# Minibinder design against an EthD domain protein

The target is a bacterial EthD domain protein.

Target sequence: MVKLVFCCRRRAELSAEQFQTYWRDSHANLVRSVRDEIPAMSRYVQSHTILGPLTDQARASRGTGEPPYDGIAEIWLDFDAPAAAPDAMAEAMQRLLHDELTFVDMARSSVFVTEEHHIF

Starting binder: KKKSKKEKKKEMNEYMAEVYKALLKKHPELKEEYEEILEEEEDDEEIAESLLELLTRNPSTIGQGGIAAIIYLYYKNQ

Structure prediction before any mutation:
């Protein structure tokens, strides 16, 4: 199973609360609204970082140095899904990118493709 | 009856070429380059590859390939 992982850092002008609210409500509604145009996107999950002592303690206990991301989007890709009309898919992808640019700092974010290995 | 891996790849190349054309039509500043690719290349795989490269090397279109680019590259490497 191929999964796209998008580790997001918020734009500098946004508070953590502003980012979390927009991402959870406004952006998620957009993602939901384009499911038919991007049928390969079979599952979409947002993990919102719990900023503060819990994350601070987790980082300290592992000795990791990078600042935490504000959240992680995970998108499962189904390559056998039926194709949508090409113009509709192009429009949907453009809308998603343009919306992401309003609240995500792309230069400080990371996106990569993963293969899941179920351990338990 | 399931399509073969080769048939799926061919259909994906044709589909992605159309998706990339739709994206590039929104950018008239790239019209000459995109039309030249379509005139010079006949194979859908070559067309899809060249259109994706055009999308990724220009600041006005970088990032717009998105999920389509991932799908294309997955099938190309199968």
């Amino acid at each position: 199973m191929v999964k796209l992982v998008f580790c997001c850092r918020r734009r500098a002008e946004l508070s953590a609360e502003q980012f979390q609210t927009y991402w959870r409500d406004s952006h998620a509604n957009l993602v939901r609204s384009v499911r038919d145009e991007i049928p390969a996107m079979s599952r979409y999950v947002q993990s919102h970082t719990i900023l503060g002592p819990l994350t601070d303690q987790a980082r300290a206990s592992r000795g990791t140095g990078e600042p935490p991301y504000d959240g992680i989007a995970e998108i499962w890709l189904d390559f056998d899904a039926p194709a949508a009309a090409p113009d509709a898919m192009a429009e949907a992808m453009q809308r998603l990118l343009h919306d992401e640019l309003t609240f995500v700092d792309m230069a400080r974010s990371s996106v990569f493709v993963t293969e899941e290995h179920h351990i338990f | 009856k399931k399509k073969s891996k080769k048939e799926k790849k061919k259909e994906m190349n044709e589909y992605m070429a159309e998706v990339y054309k739709a994206l590039l039509k929104k950018h008239p500043e790239l019209k000459e380059e995109y039309e030249e690719i379509l005139e010079e290349e006949e194979d859908d795989e070559e067309i899809a590859e060249s259109l994706l490269e055009l999308l990724t090397r220009n600041p006005s279109t970088i990032g717009q390939g998105g999920i389509a680019a991932i799908i294309y590259l997955y099938y190309k490497n199968q």

All structures and binding effects here are computed rather than measured, so any of them may be mistaken.

(1) Y15F + I70L makes a far poorer predicted binder than the starting design, which remains the incumbent. Binder Y15, in helix 1, lies against target A83, A84, P86 and M89 and hydrogen-bonds to the A84 backbone, while binder I70, in helix 4, touches target L4 and V113. The variant cannot be placed reliably on the target, and either swap could be responsible.

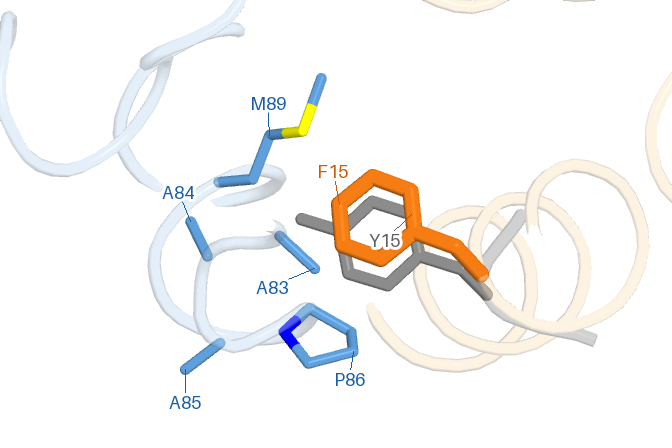
Y15F near target A83, A84, A85, P86 and M89, with the old side chain gray, the new one orange and target residues blue. In every panel, a dashed line is a polar contact in that particular model; the description keeps to bonds found in a majority of the models.

(2) K8R + L23M leaves predicted binding about the same and is not kept. In helix 1, arginine preserves the salt bridge from binder position 8 to target D80, and methionine at 23 reaches target M93 as well as A90. M93 also trades binder A68 for I67 as a partner, so the contacts seem rearranged rather than improved.

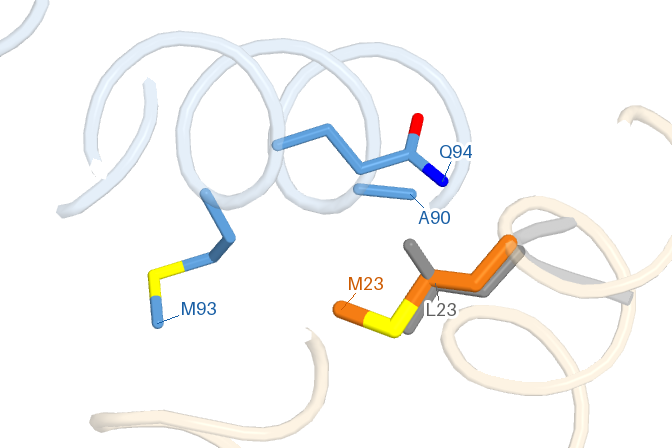
L23M beside target A90, M93 and Q94.

(3) Y15F + I67F + A68L is predicted to weaken binding sharply and is dropped. In the incumbent's helix 4, I67 meets target I38 and A68 meets target M93. No dependable binding arrangement emerges for the variant. The larger side chains may crowd the interface, but their effect cannot be separated from that of Y15F.

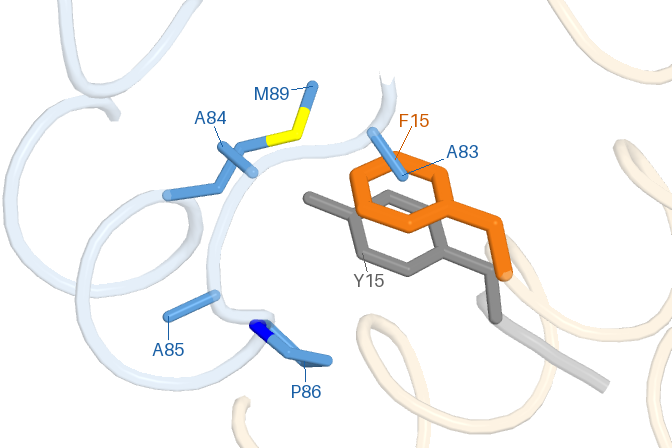
Y15F with target A83 to P86 and M89.

(4) I62P + I71F gives a poorer predicted binder, so the incumbent stays. The binder's loop residue I62 only grazes target L97, whereas I71 in helix 4 rests on target F79. The variant's placement is uncertain. Proline could distort the loop, or phenylalanine could be too bulky beside F79.

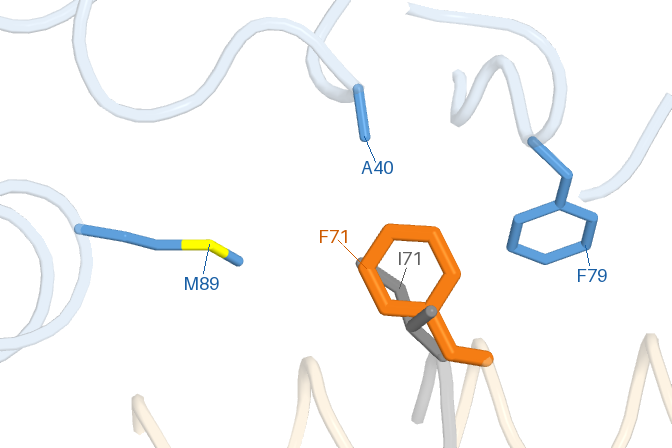
I71F among target A40, F79 and M89.

(5) Y20F + Q64L is predicted to strengthen binding and becomes the incumbent. Binder loop position 64 gives up a hydrogen bond to target Q94 and instead lies against both Q94 and L97, while binder V19 loses touch with target A90. Position 20, in helix 1, has no lasting target contact with either side chain. Covering the nonpolar L97 with leucine is a plausible source of the gain, though neither swap is tested alone.

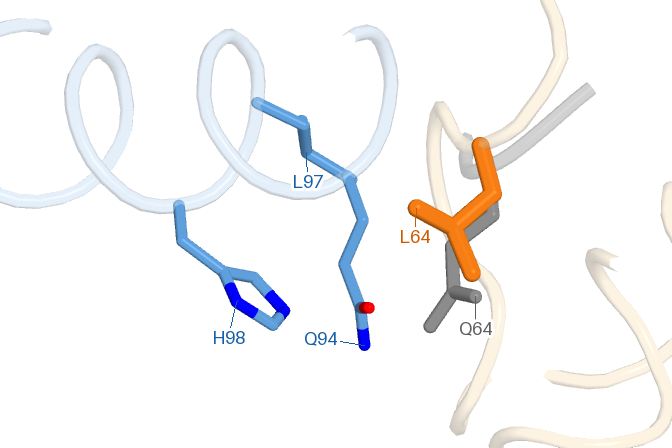
Q64L next to target Q94, L97 and H98.

(6) With I70L + Y74H, predicted binding weakens and the variant is set aside. Leucine at binder position 70 keeps target V113 but loses L4. Histidine at 74, a turn further along helix 4, retains target F79 and adds V2. The lost L4 contact may explain the decline, but this pair cannot establish that.

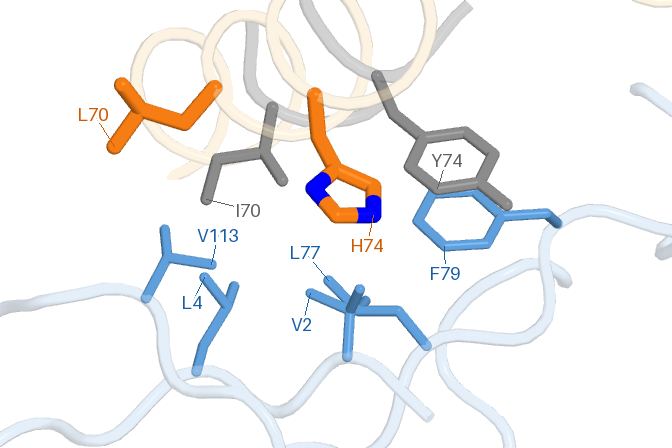
I70L + Y74H with target V2, L4, L77, F79 and V113.

(7) K8R + Y74H + Y75F is a better predicted binder, and all three swaps carry forward. Binder positions 74 and 75 both stay against target F79, although 75 loses its hydrogen bond to that residue's backbone. Position 8 makes no persistent contact just before or after the swap. The contacts do not explain the gain, but they suggest that this hydrogen bond is dispensable.

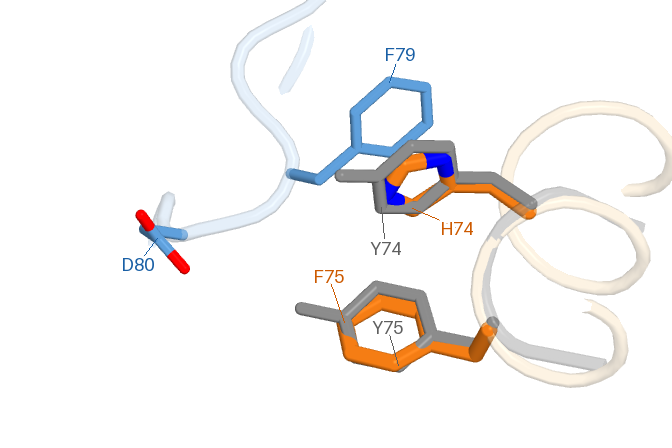
Y75F + Y74H beside target F79 and D80.

(8) Y15F alone is predicted to weaken binding greatly and is rejected. The variant has no reliable position on the target, although the binder loses only a hydroxyl group. That hydroxyl probably supplies the hydrogen bond to the target's A84 backbone, fixing the ring against the A83 to P86 stretch and M89. Its loss could be enough to account for variants 1 and 3.

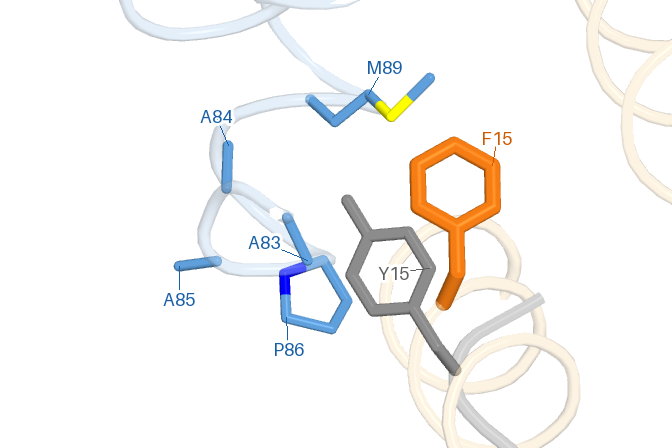
Y15F laid onto the incumbent's pose, with target A83 to P86 and M89.

(9) Y15F + I70L + Y72F yields a much poorer predicted binder and is discarded. The incumbent's I70 now touches target L4, L77, F79 and V113, while its Y72, also in helix 4, makes no regular target contact. The variant finds no convincing fit. Since Y15F is so damaging by itself, little can be learned about the other two swaps.

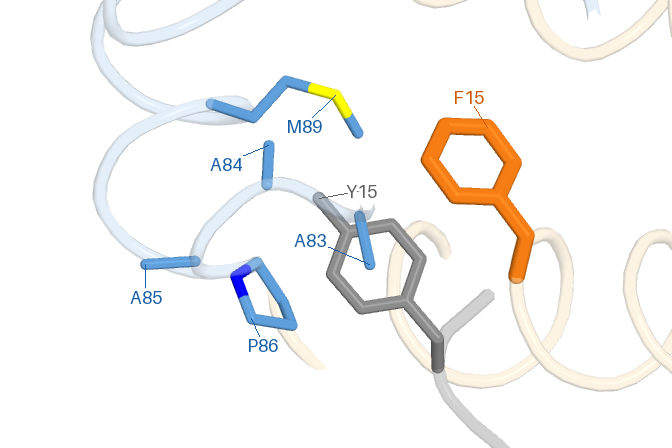
Y15F shown with target A83, A84, A85, P86 and M89.

(10) By itself, I70L is predicted to weaken binding severely, and the incumbent stands. The binder's isoleucine sits against target strand residues L4, L77 and V113 and the nearby F79, but with leucine the complex cannot be modelled with confidence. The two side chains match in size and differ in where they branch, so this nonpolar patch appears to select for shape.

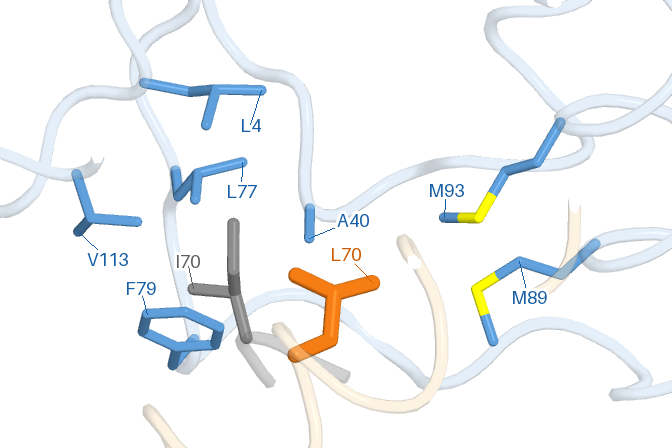
I70L among target L4, A40, L77, F79, M89, M93 and V113.

(11) S4T makes no appreciable difference to predicted binding and is not adopted. Position 4 lies in the binder's N-terminal loop, where neither serine nor threonine keeps hold of the target. An extra methyl group there presumably has little to act on.

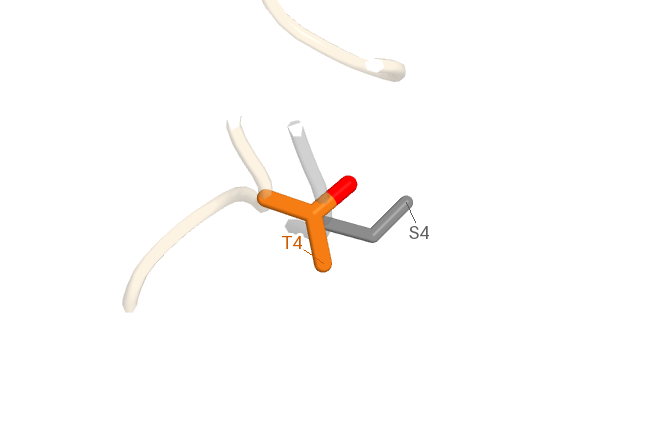
S4T, with no target residue near enough to draw.

(12) A22R produces a far poorer predicted binder and is left behind. Binder A22, in helix 1, sits against target D87. Arginine could in principle pair with that aspartate, yet the variant has no trustworthy placement. The likely reason is that the helices approach too closely here to admit a long side chain.

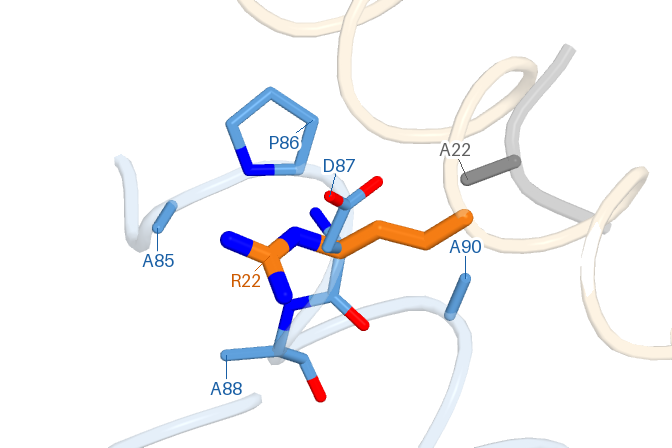
A22R laid onto the incumbent's pose, with target A85, P86, D87, A88 and A90.

(13) For Y15R + E18K + K26A, predicted binding is much weaker, and the incumbent is retained. All three swaps alter the contact face of binder helix 1. Besides Y15 and its hydrogen bond, they replace E18, which rests on target P86, and K26, which forms a salt bridge with target E91 and touches Q94. The variant's binding mode is unresolved. Losing Y15 may suffice, so the costs of the other swaps are unknown.

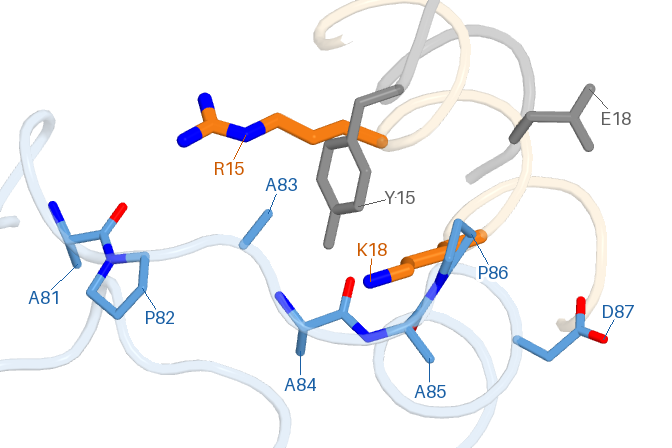
Y15R + E18K laid onto the incumbent's pose, with target A81 to D87.

(14) Y72F is predicted to strengthen binding and gives a new incumbent. Neither ring at binder position 72 engages the target consistently, but binder V19 regains contact with target M89. The effect is probably indirect, perhaps a small change in how the binder's helices settle together. This suggests that Y72F is not what hurts variant 9.

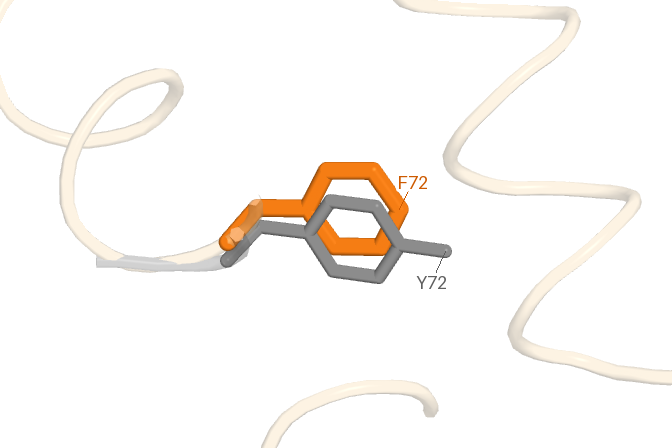
Y72F, with no target residue within drawing range.

(15) K1G + I70L is a far poorer predicted binder and is not taken up. K1, at the binder's N-terminus, has no sustained target contact, while I70 meets target L4, L77 and V113. How the variant would bind is unclear. Given variant 10, I70L is the likelier cause.

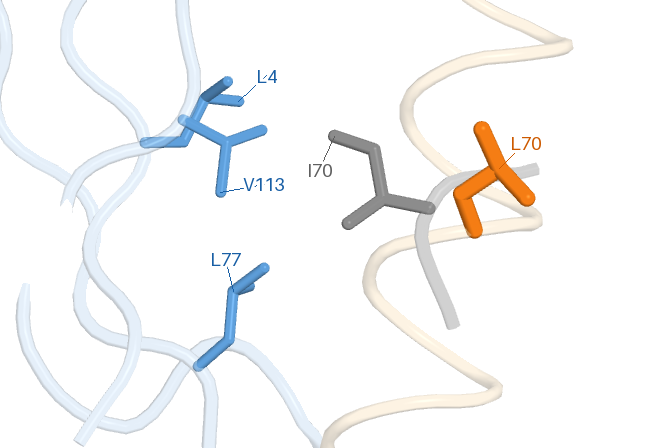
I70L laid onto the incumbent's pose, with target L4, L77 and V113.

(16) I70L, made alone on the current incumbent, is again predicted to weaken binding greatly and is rejected. Binder I70's contacts with target L4, L77 and V113 give way to an uncertain complex. The apparent preference for isoleucine therefore persists with F72 present.

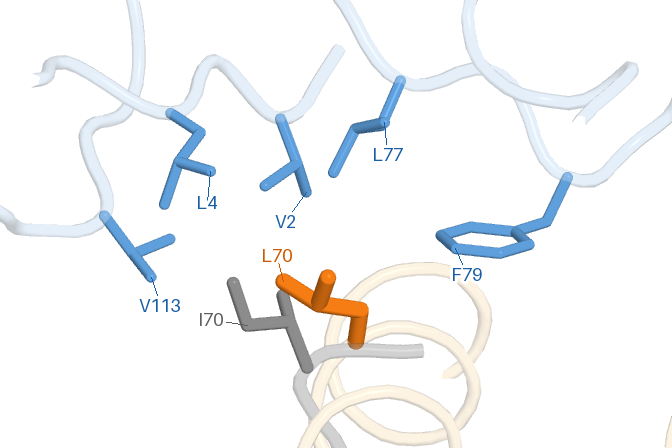
I70L beside target V2, L4, L77, F79 and V113.

The best design is variant 14, a far better predicted binder than the start. It carries K8R + Y20F + Q64L + Y72F + Y74H + Y75F, and its interface is modelled with confidence.

Final binder: KKKSKKERKKEMNEYMAEVFKALLKKHPELKEEYEEILEEEEDDEEIAESLLELLTRNPSTIGLGGIAAIIFLHFKNQ

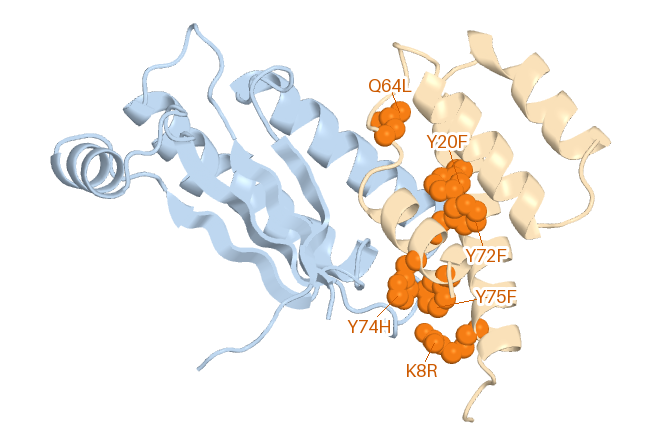
The final complex, with the target pale blue, the binder pale orange and side chains that differ from the start as orange spheres.

Against this target, the predictions favor two helices presenting closely fitted, mostly nonpolar faces. Binder helix 1 needs tyrosine at 15, where a ring and a hydrogen bond to the target's A84 backbone come together, and does better with small alanine than with arginine at 22, opposite target D87. Binder V19 and L23 cover target P86, M89 and A90. At either end of this face in the final model, binder R8 pairs with target D80 and hydrogen-bonds to the F79 backbone, and binder K26 pairs with target E91, though neither is tested alone.

On helix 4, the predictions favor isoleucine at 70 against target L4, L77 and V113. Binder I67 and A68 meet target I38, L77 and M93, while binder I71, H74 and F75 gather around target F79. Leucine at loop position 64 appears to suit target Q94 and L97, and phenylalanine at 72 seems to help indirectly. The clearest swaps to avoid are Y15F, I70L and A22R, the first two showing that even a conservative change can undo the predicted fit.